# Nanobody variants against a Thermoprotei RNA-binding protein

The target was an RNA-binding protein from Thermoprotei, possibly a single domain of it.

Target sequence: MRIHQEEGIQTQRCGETSKEKITEKIHGRADVNIGKKGVTQEVVDEIKKRLEKEGLLKIKINKNIYVQEGISIDEFARILAQKTDSEVIDIRGRTIIIAKRK

Starting nanobody, numbered sequentially along the chain: QVQLVESGGGLVQAGGSLRLSCAASRRIDSFYAMAWFRQAPGKEREFVAKIVMSSDTTTYGDSVKGRFTISRDKGKNTVYLQMDSLKPEDTAVYYCAATDEIRGPPRPEYMQYWGQGTQVTVSS

Structure prediction before any mutation:
Amino acid sequence: MRIHQEEGIQTQRCGETSKEKITEKIHGRADVNIGKKGVTQEVVDEIKKRLEKEGLLKIKINKNIYVQEGISIDEFARILAQKTDSEVIDIRGRTIIIAKRK
Amino acid sequence: QVQLVESGGGLVQAGGSLRLSCAASRRIDSFYAMAWFRQAPGKEREFVAKIVMSSDTTTYGDSVKGRFTISRDKGKNTVYLQMDSLKPEDTAVYYCAATDEIRGPPRPEYMQYWGQGTQVTVSS
């Protein structure tokens, strides 16, 4: 992982920044769709498994799941991140991007 | 191993009140939601009330709206059902339930953990 510094370690051209990887994810297809069945243990286990391999996932959510529960997409994202031991990176519309912790 | 234990049931006159308690062996704020269901003889288990732990958002079955209130006490690790203006039709075994899943409709098959139930009998 590279850390951007104002004066520091030479801005690298070798790889993508975390910001660029996130931007690509934002504009790409969802990796996982959470449909009308909601967040089952099977969904949680699959997300954890894929995060171990891929590090960063885009998840599209059927809004009826969280709207009917009376929670916001922000709160849904926080709950999902807790269940999958991940970090919320971005929330847009009915999509969230989460990253493997550490 | 999650255990839920209901208490507070009993016999009450129509128009009266009861408060049910559900004690949990796991921190209640670690569940996604907790709920009350009830079952009268010969009937299917019916949704009564649900609380989403992170937001305290509550949902009620149509037959109990305005009369029943679900709440929780984090310090006592307990969820309550305050039942007011009781009717004979409220007679049932009341069950506490909990789930870690986000499934939408408050259906019995979506609950992962159940208590043994407590009898509520409302006399005329």

Every structure and binding outcome here was computed from models, and none was measured.

## CDR2 and CDR3 along the target's helices and loops

The first variant, S54K in CDR2, gave a predicted loss in binding against the starting design, which remained the parent sequence. The nanobody's Ser54 had hydrogen-bonded to Glu75 on a target helix, whereas lysine lay against the target's Ile79. Despite the opposite charges, no salt bridge formed with Glu75, so a useful polar contact was probably left unreplaced.

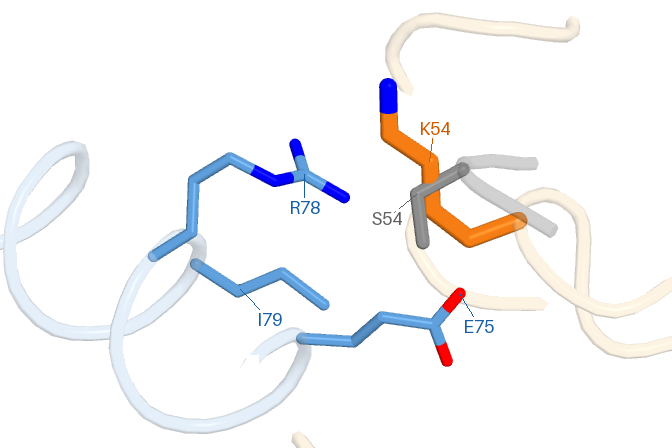
S54K near Glu75, Arg78 and Ile79, with the old side chain gray, the new one orange and target residues blue. Dashes in these pictures mark polar contacts in a single prediction; a bond that most other predictions lack is treated as absent in the text.

Combining S54V with R103K and P105K in CDR3 also produced a predicted loss. Val54 traded the Glu75 bond for contact with Ile79. Arg103 had bonded to the target's Lys37 backbone and rested on Thr40, and lysine did neither. New backbone bonds, from Lys103 to the target's Glu69 and from Lys105 to its Gln68, apparently did not compensate.

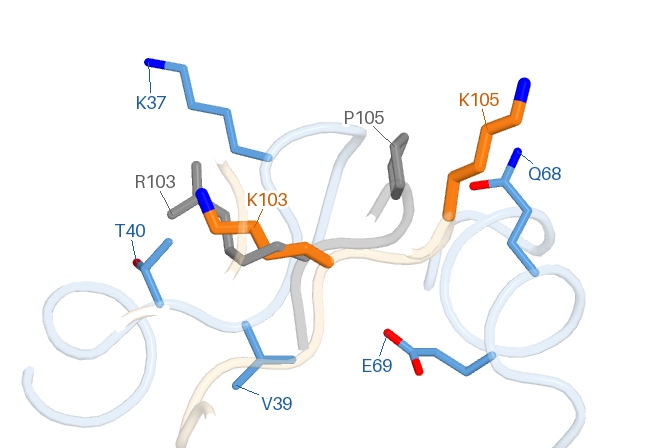
R103K and P105K with target residues Lys37, Thr40, Gln68 and Glu69.

A predicted loss followed I102M, G104H and P105H. Met102 kept isoleucine's backbone bond to the target's Val39 and its packing with Val39 and Phe76, while also reaching Ile79 and Lys83. His104 bonded to Gln68 and Glu69, which glycine had only grazed, and His105 found no lasting partner. These richer contacts did not explain the result.

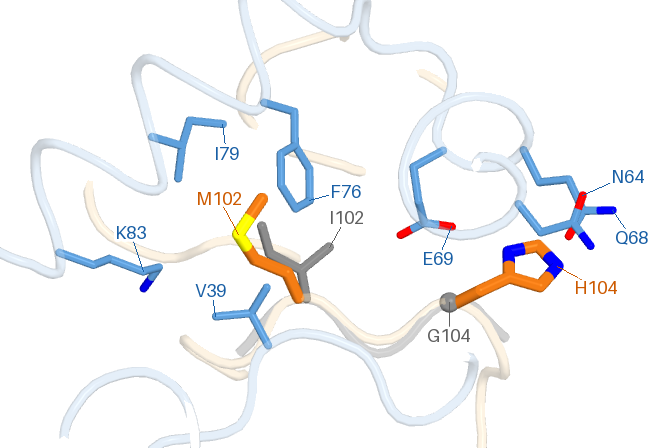
I102M and G104H among target residues Val39, Gln68, Glu69 and Phe76.

Y32H in CDR1, together with S55F and T57Y, brought a large predicted loss. His32 retained tyrosine's contacts with the target's Glu69 but no longer reached Ile79. The two new CDR2 rings settled against Ile71 and Glu75, while Thr57's bond to the Gly70 backbone and Ser54's bond to Glu75 disappeared. The added bulk may have displaced CDR2, though no substitution was isolated.

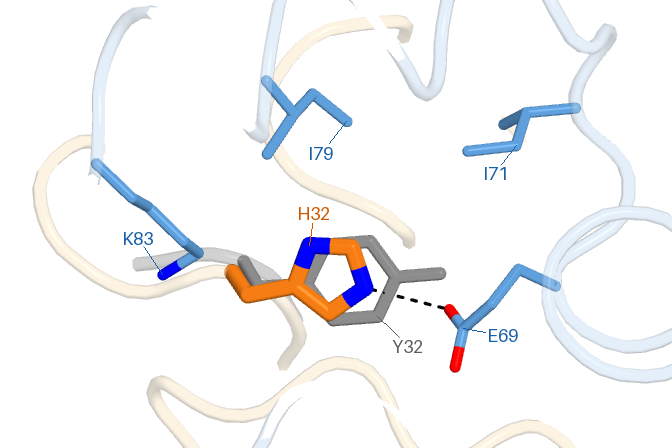
Y32H beside target residues Glu69, Ile71 and Ile79.

The variant carrying E101P, R103N and G104V showed a large predicted loss and could not be placed reliably on the target. In the parent sequence, Glu101 and Arg103 both lay against the target's Thr40 and bonded to its backbone, at Gln41 and Lys37 respectively. Proline and valine restrict backbone shape, and asparagine lacks arginine's reach, so any of the three could have disturbed CDR3.

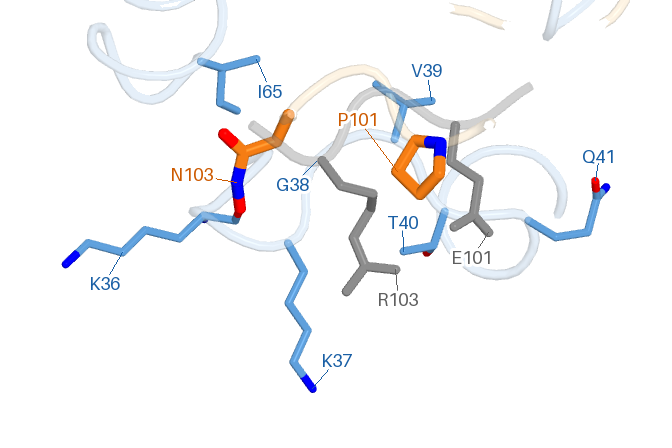
E101P and R103N near target residues Lys37, Thr40 and Gln41.

With V52R, S54T and I102T, the predicted loss was again large, and the binding position was uncertain. Arginine introduced a long, charged chain where Val52 had just brushed the target's Glu69 and Ile71. Thr54 still offered a hydroxyl, but Thr102 brought a smaller, polar group to the site by Val39 and Phe76, plausibly weakening hydrophobic packing.

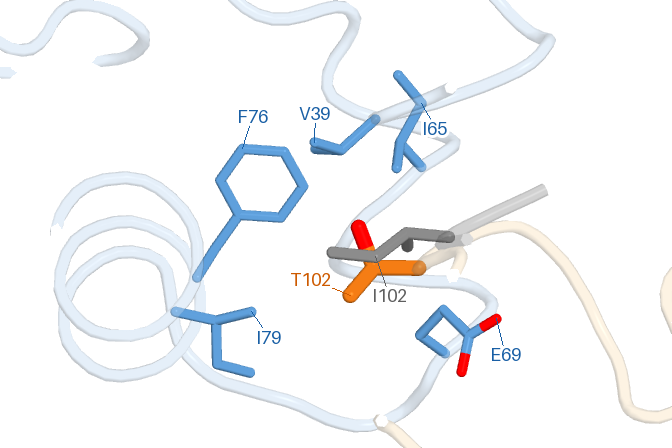
I102T with target residues Val39, Ile65 and Phe76.

S54E, S55E and I102F together caused a large predicted loss, leaving no trustworthy model of the complex. Two glutamates near the target's Glu75 would be expected to repel it. Phenylalanine kept position 102 hydrophobic, but its rigid ring may not have fitted the space isoleucine had filled.

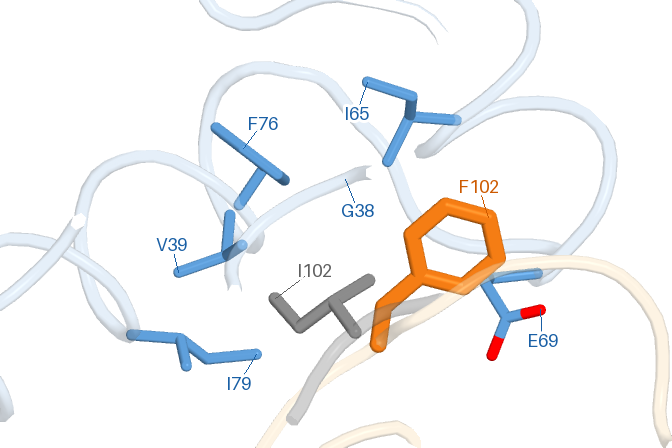
I102F laid onto the earlier design's pose, near target residues Val39, Ile65 and Phe76.

Another large predicted loss came with S54W, T57D and G104R, and the nanobody's placement was unresolved. Tryptophan replaced the small Glu75 partner, aspartate put negative charge by the target's Gly70, close to Glu69, and arginine added bulk at a glycine. Their separate effects could not be distinguished.

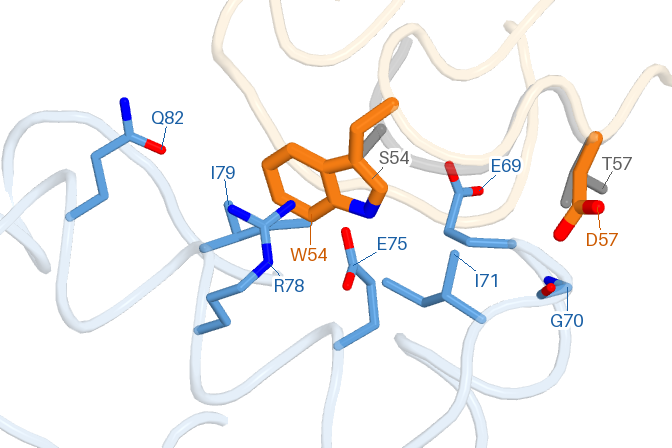
S54W and T57D laid onto the earlier design's pose, beside target residues Gly70, Glu75 and Ile79.

I102R alone was enough for a large predicted loss, with no dependable binding arrangement. Isoleucine had sat against the target's Val39 and Phe76. Burying a charged guanidinium group among such nonpolar side chains is costly, which suggested that this site needed a hydrophobic occupant.

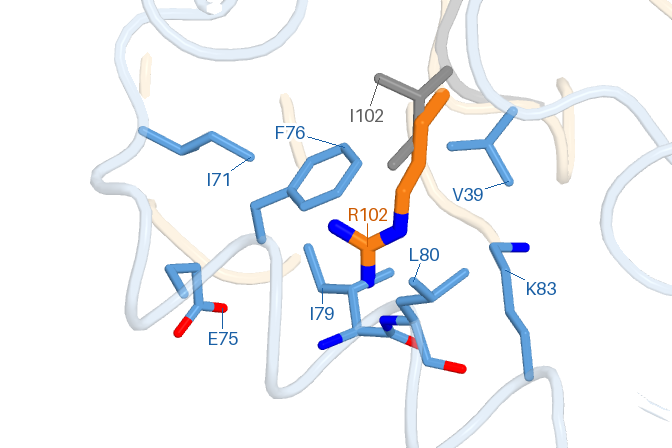
I102R laid onto the earlier design's pose, among target residues Val39, Phe76 and Ile79.

## CDR1 and CDR3 around the target's Glu69 and Lys83

Y32D registered a predicted loss. Tyr32 had hydrogen-bonded to the target's Glu69 and pressed against both Glu69 and Ile79. Aspartate exchanged these contacts for a salt bridge with Lys83, and Ser54 lost its Glu75 bond. The ring's packing appeared to be worth more than the new charge pair.

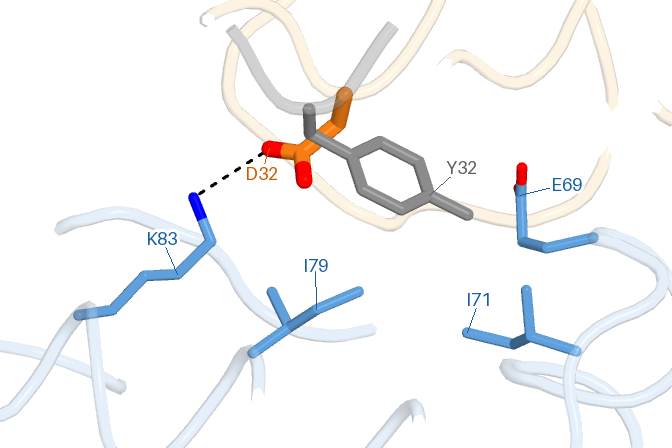
Y32D with target residues Glu69, Ile79 and Lys83.

Y32F yielded a predicted gain and was carried forward in the new parent sequence. Without the hydroxyl, the bond to the target's Glu69 vanished, but the ring stayed against Glu69 and Ile79 and also met Ile71. In CDR3, Ile102 picked up contacts with Ile65 and Lys83, and Arg103 gained a backbone bond to Glu69. Together with the aspartate result, this implied that position 32 contributed mainly through nonpolar packing.

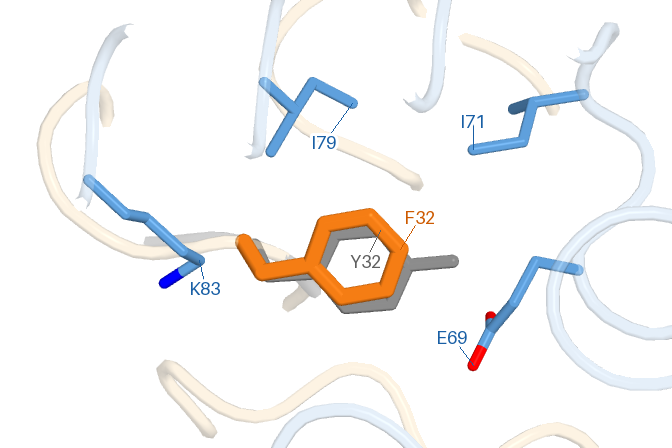
Y32F with target residues Glu69, Ile71 and Ile79.

For Q112D, late in CDR3, the predicted loss against the Phe32 parent sequence was large. Gln112 had made no persistent contact with the target, yet the variant could not be docked convincingly. The contacts offered no explanation, although an effect on the loop's own shape was possible.

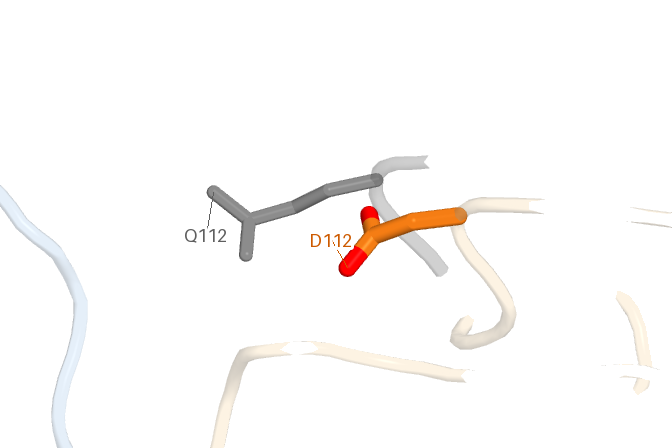
Q112D, with no target residue close enough to be drawn.

F31L, D100N and P105K together delivered a predicted gain, and all three joined Phe32 in the parent sequence. Position 31 had no stable target contact before or after, and Asn100 preserved aspartate's backbone bond to the target's Lys83. Lys105 stayed against Gln68 and added a backbone bond to it, perhaps helped by the removal of proline's constraint. Elsewhere, Ser30 bonded to Lys83 and both Val52 and Thr57 met Ile71, while the Ser54–Ile79 and Ile102–Ile65 contacts lapsed. No single substitution could be credited, especially as P105K had also appeared in an earlier predicted loss.

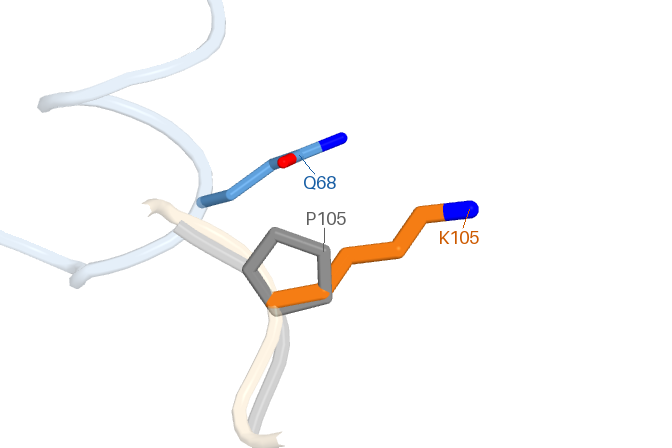
P105K beside the target's Gln68.

## CDR2 and CDR3 on either side of the target's Glu69

K50R in CDR2 resulted in a large predicted loss against the updated parent sequence. Like lysine, arginine formed a salt bridge with the target's Glu69 and a hydrogen bond to its backbone, and it added some packing there. Val52, however, lost contact with Ile71. The broader side chain may have shifted CDR2, but the contacts explained little of so large an effect.

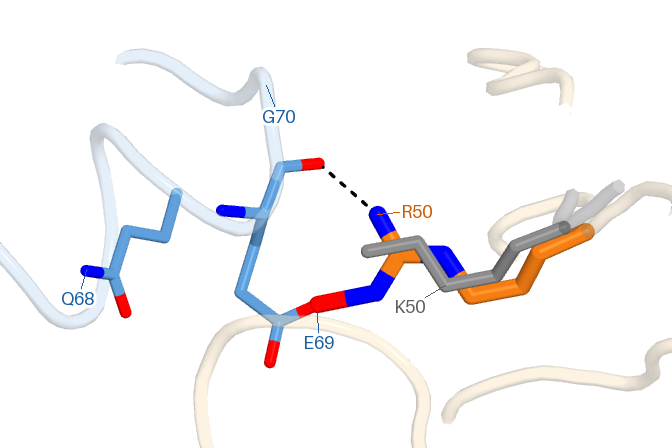
K50R near target residues Gln68, Glu69 and Gly70.

The predicted loss from S54R, S55N and T57I was large as well. Ser54 and Ser55 had both bonded to the target's Glu75 in this parent sequence, and neither replacement did. Arg54 lay against Ile79 and the like-charged Arg78, while Ile57 gave up threonine's close fit with Gly70 and Ile71. Repulsion and a looser CDR2 probably both contributed.

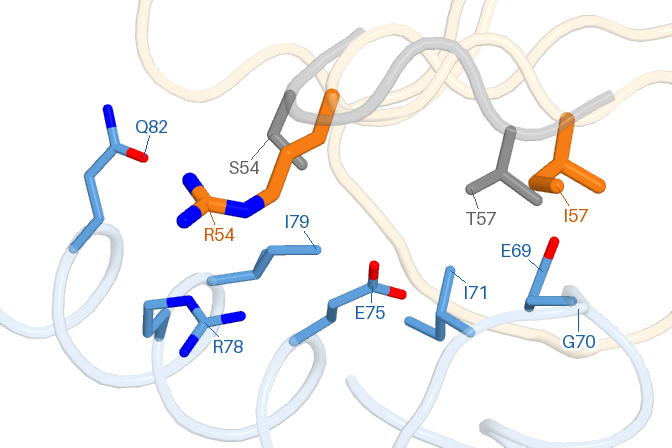
S54R and T57I with target residues Gly70, Ile71, Glu75 and Arg78.

V52T, T59I and G104S led to a large predicted loss and an unreliable binding position. Threonine put a hydroxyl where Val52 had met the target's nonpolar Ile71, while position 59 had been only marginally in contact. Gly104 had bonded to Glu69 through its backbone, possibly in a conformation less accessible to serine.

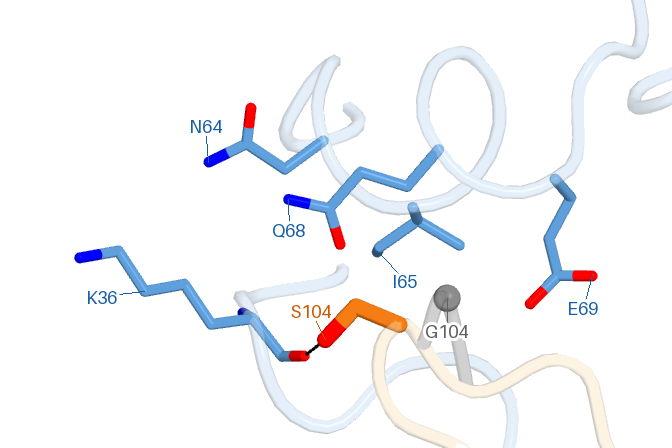
G104S near target residues Ile65, Gln68 and Glu69.

When K50E and T59H accompanied G104S, a large predicted loss recurred, again without a credible complex. Glu50 would face the target's Glu69 with a like charge in place of lysine's salt bridge. That was a plausible cause, but G104S was shared with the previous variant and could also have been responsible.

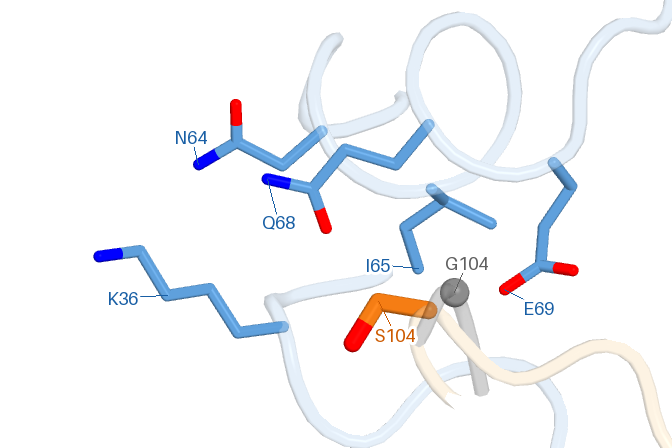
G104S beside target residues Asn64, Gln68 and Glu69.

On its own, R103Y incurred a large predicted loss, and the model found no convincing placement. Arg103 had lain along the target's Lys37 and Thr40, bonding to the Lys37 backbone and, through its own backbone, to Glu69. A rigid, uncharged ring presumably could not reproduce arginine's reach and hydrogen bonding.

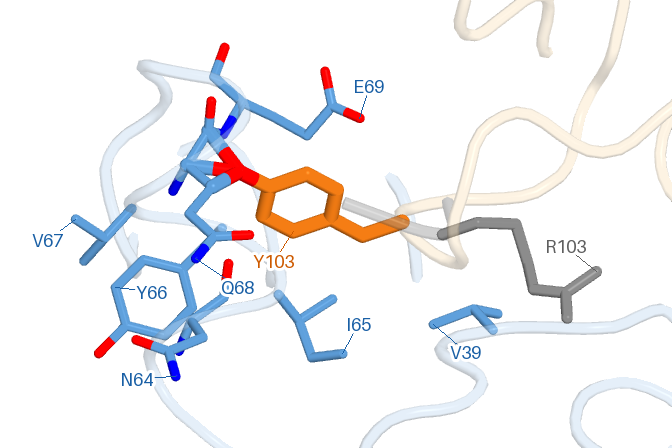
R103Y with target residues Val39, Ile65, Gln68 and Glu69.

S54Q left predicted binding essentially unchanged and was not carried forward. Glutamine gave up the bond to the target's Glu75, but touched Ile79 and hydrogen-bonded to Gln82. Lysine had reached Ile79 without any replacement bond, so the new polar contact may have made the difference.

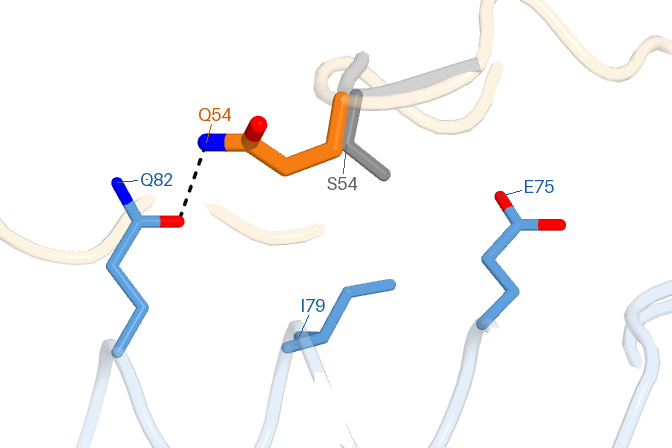
S54Q with target residues Glu75, Ile79 and Gln82.

## The whole interface

The best design carried F31L, Y32F, D100N and P105K. It showed a large predicted gain over the starting nanobody, and its interface was modelled with confidence.

Final sequence: QVQLVESGGGLVQAGGSLRLSCAASRRIDSLFAMAWFRQAPGKEREFVAKIVMSSDTTTYGDSVKGRFTISRDKGKNTVYLQMDSLKPEDTAVYYCAATNEIRGKPRPEYMQYWGQGTQVTVSS

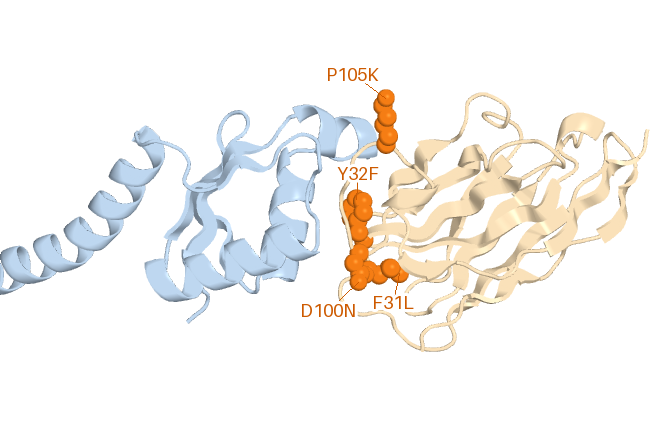
The final complex, with the target pale blue, the nanobody pale orange and side chains that differ from the start as orange spheres.

Against this target, the predictions favored hydrophobic side chains at two nanobody positions: phenylalanine at 32, against the target's Glu69, Ile71 and Ile79, and isoleucine at 102, against Val39 and Phe76. Around them, they favored lysine at 50 to pair with Glu69 and arginine at 103 to reach the Lys37–Thr40 loop. Position 54 suited a neutral hydrogen-bonding residue, either serine for Glu75 or glutamine for Gln82.

The modelled interface also used the nanobody's Val52 and Thr57 against Ile71, Ser55 at Glu75, and Glu101 at Thr40 and Gln41. Backbone bonds ran from nanobody positions 30, 100 and 102–105. Keeping glycine at 104 and the small CDR2 residues was favored, as was the Leu31, Asn100 and Lys105 combination, though this evidence came from grouped substitutions.

The predictions argued against aspartate at 32 or 112, arginine at 50 or 102, lysine at 54 and tyrosine at 103. Less directly, they discouraged bulky rings in CDR2 and acidic residues facing the target's Glu69 or Glu75.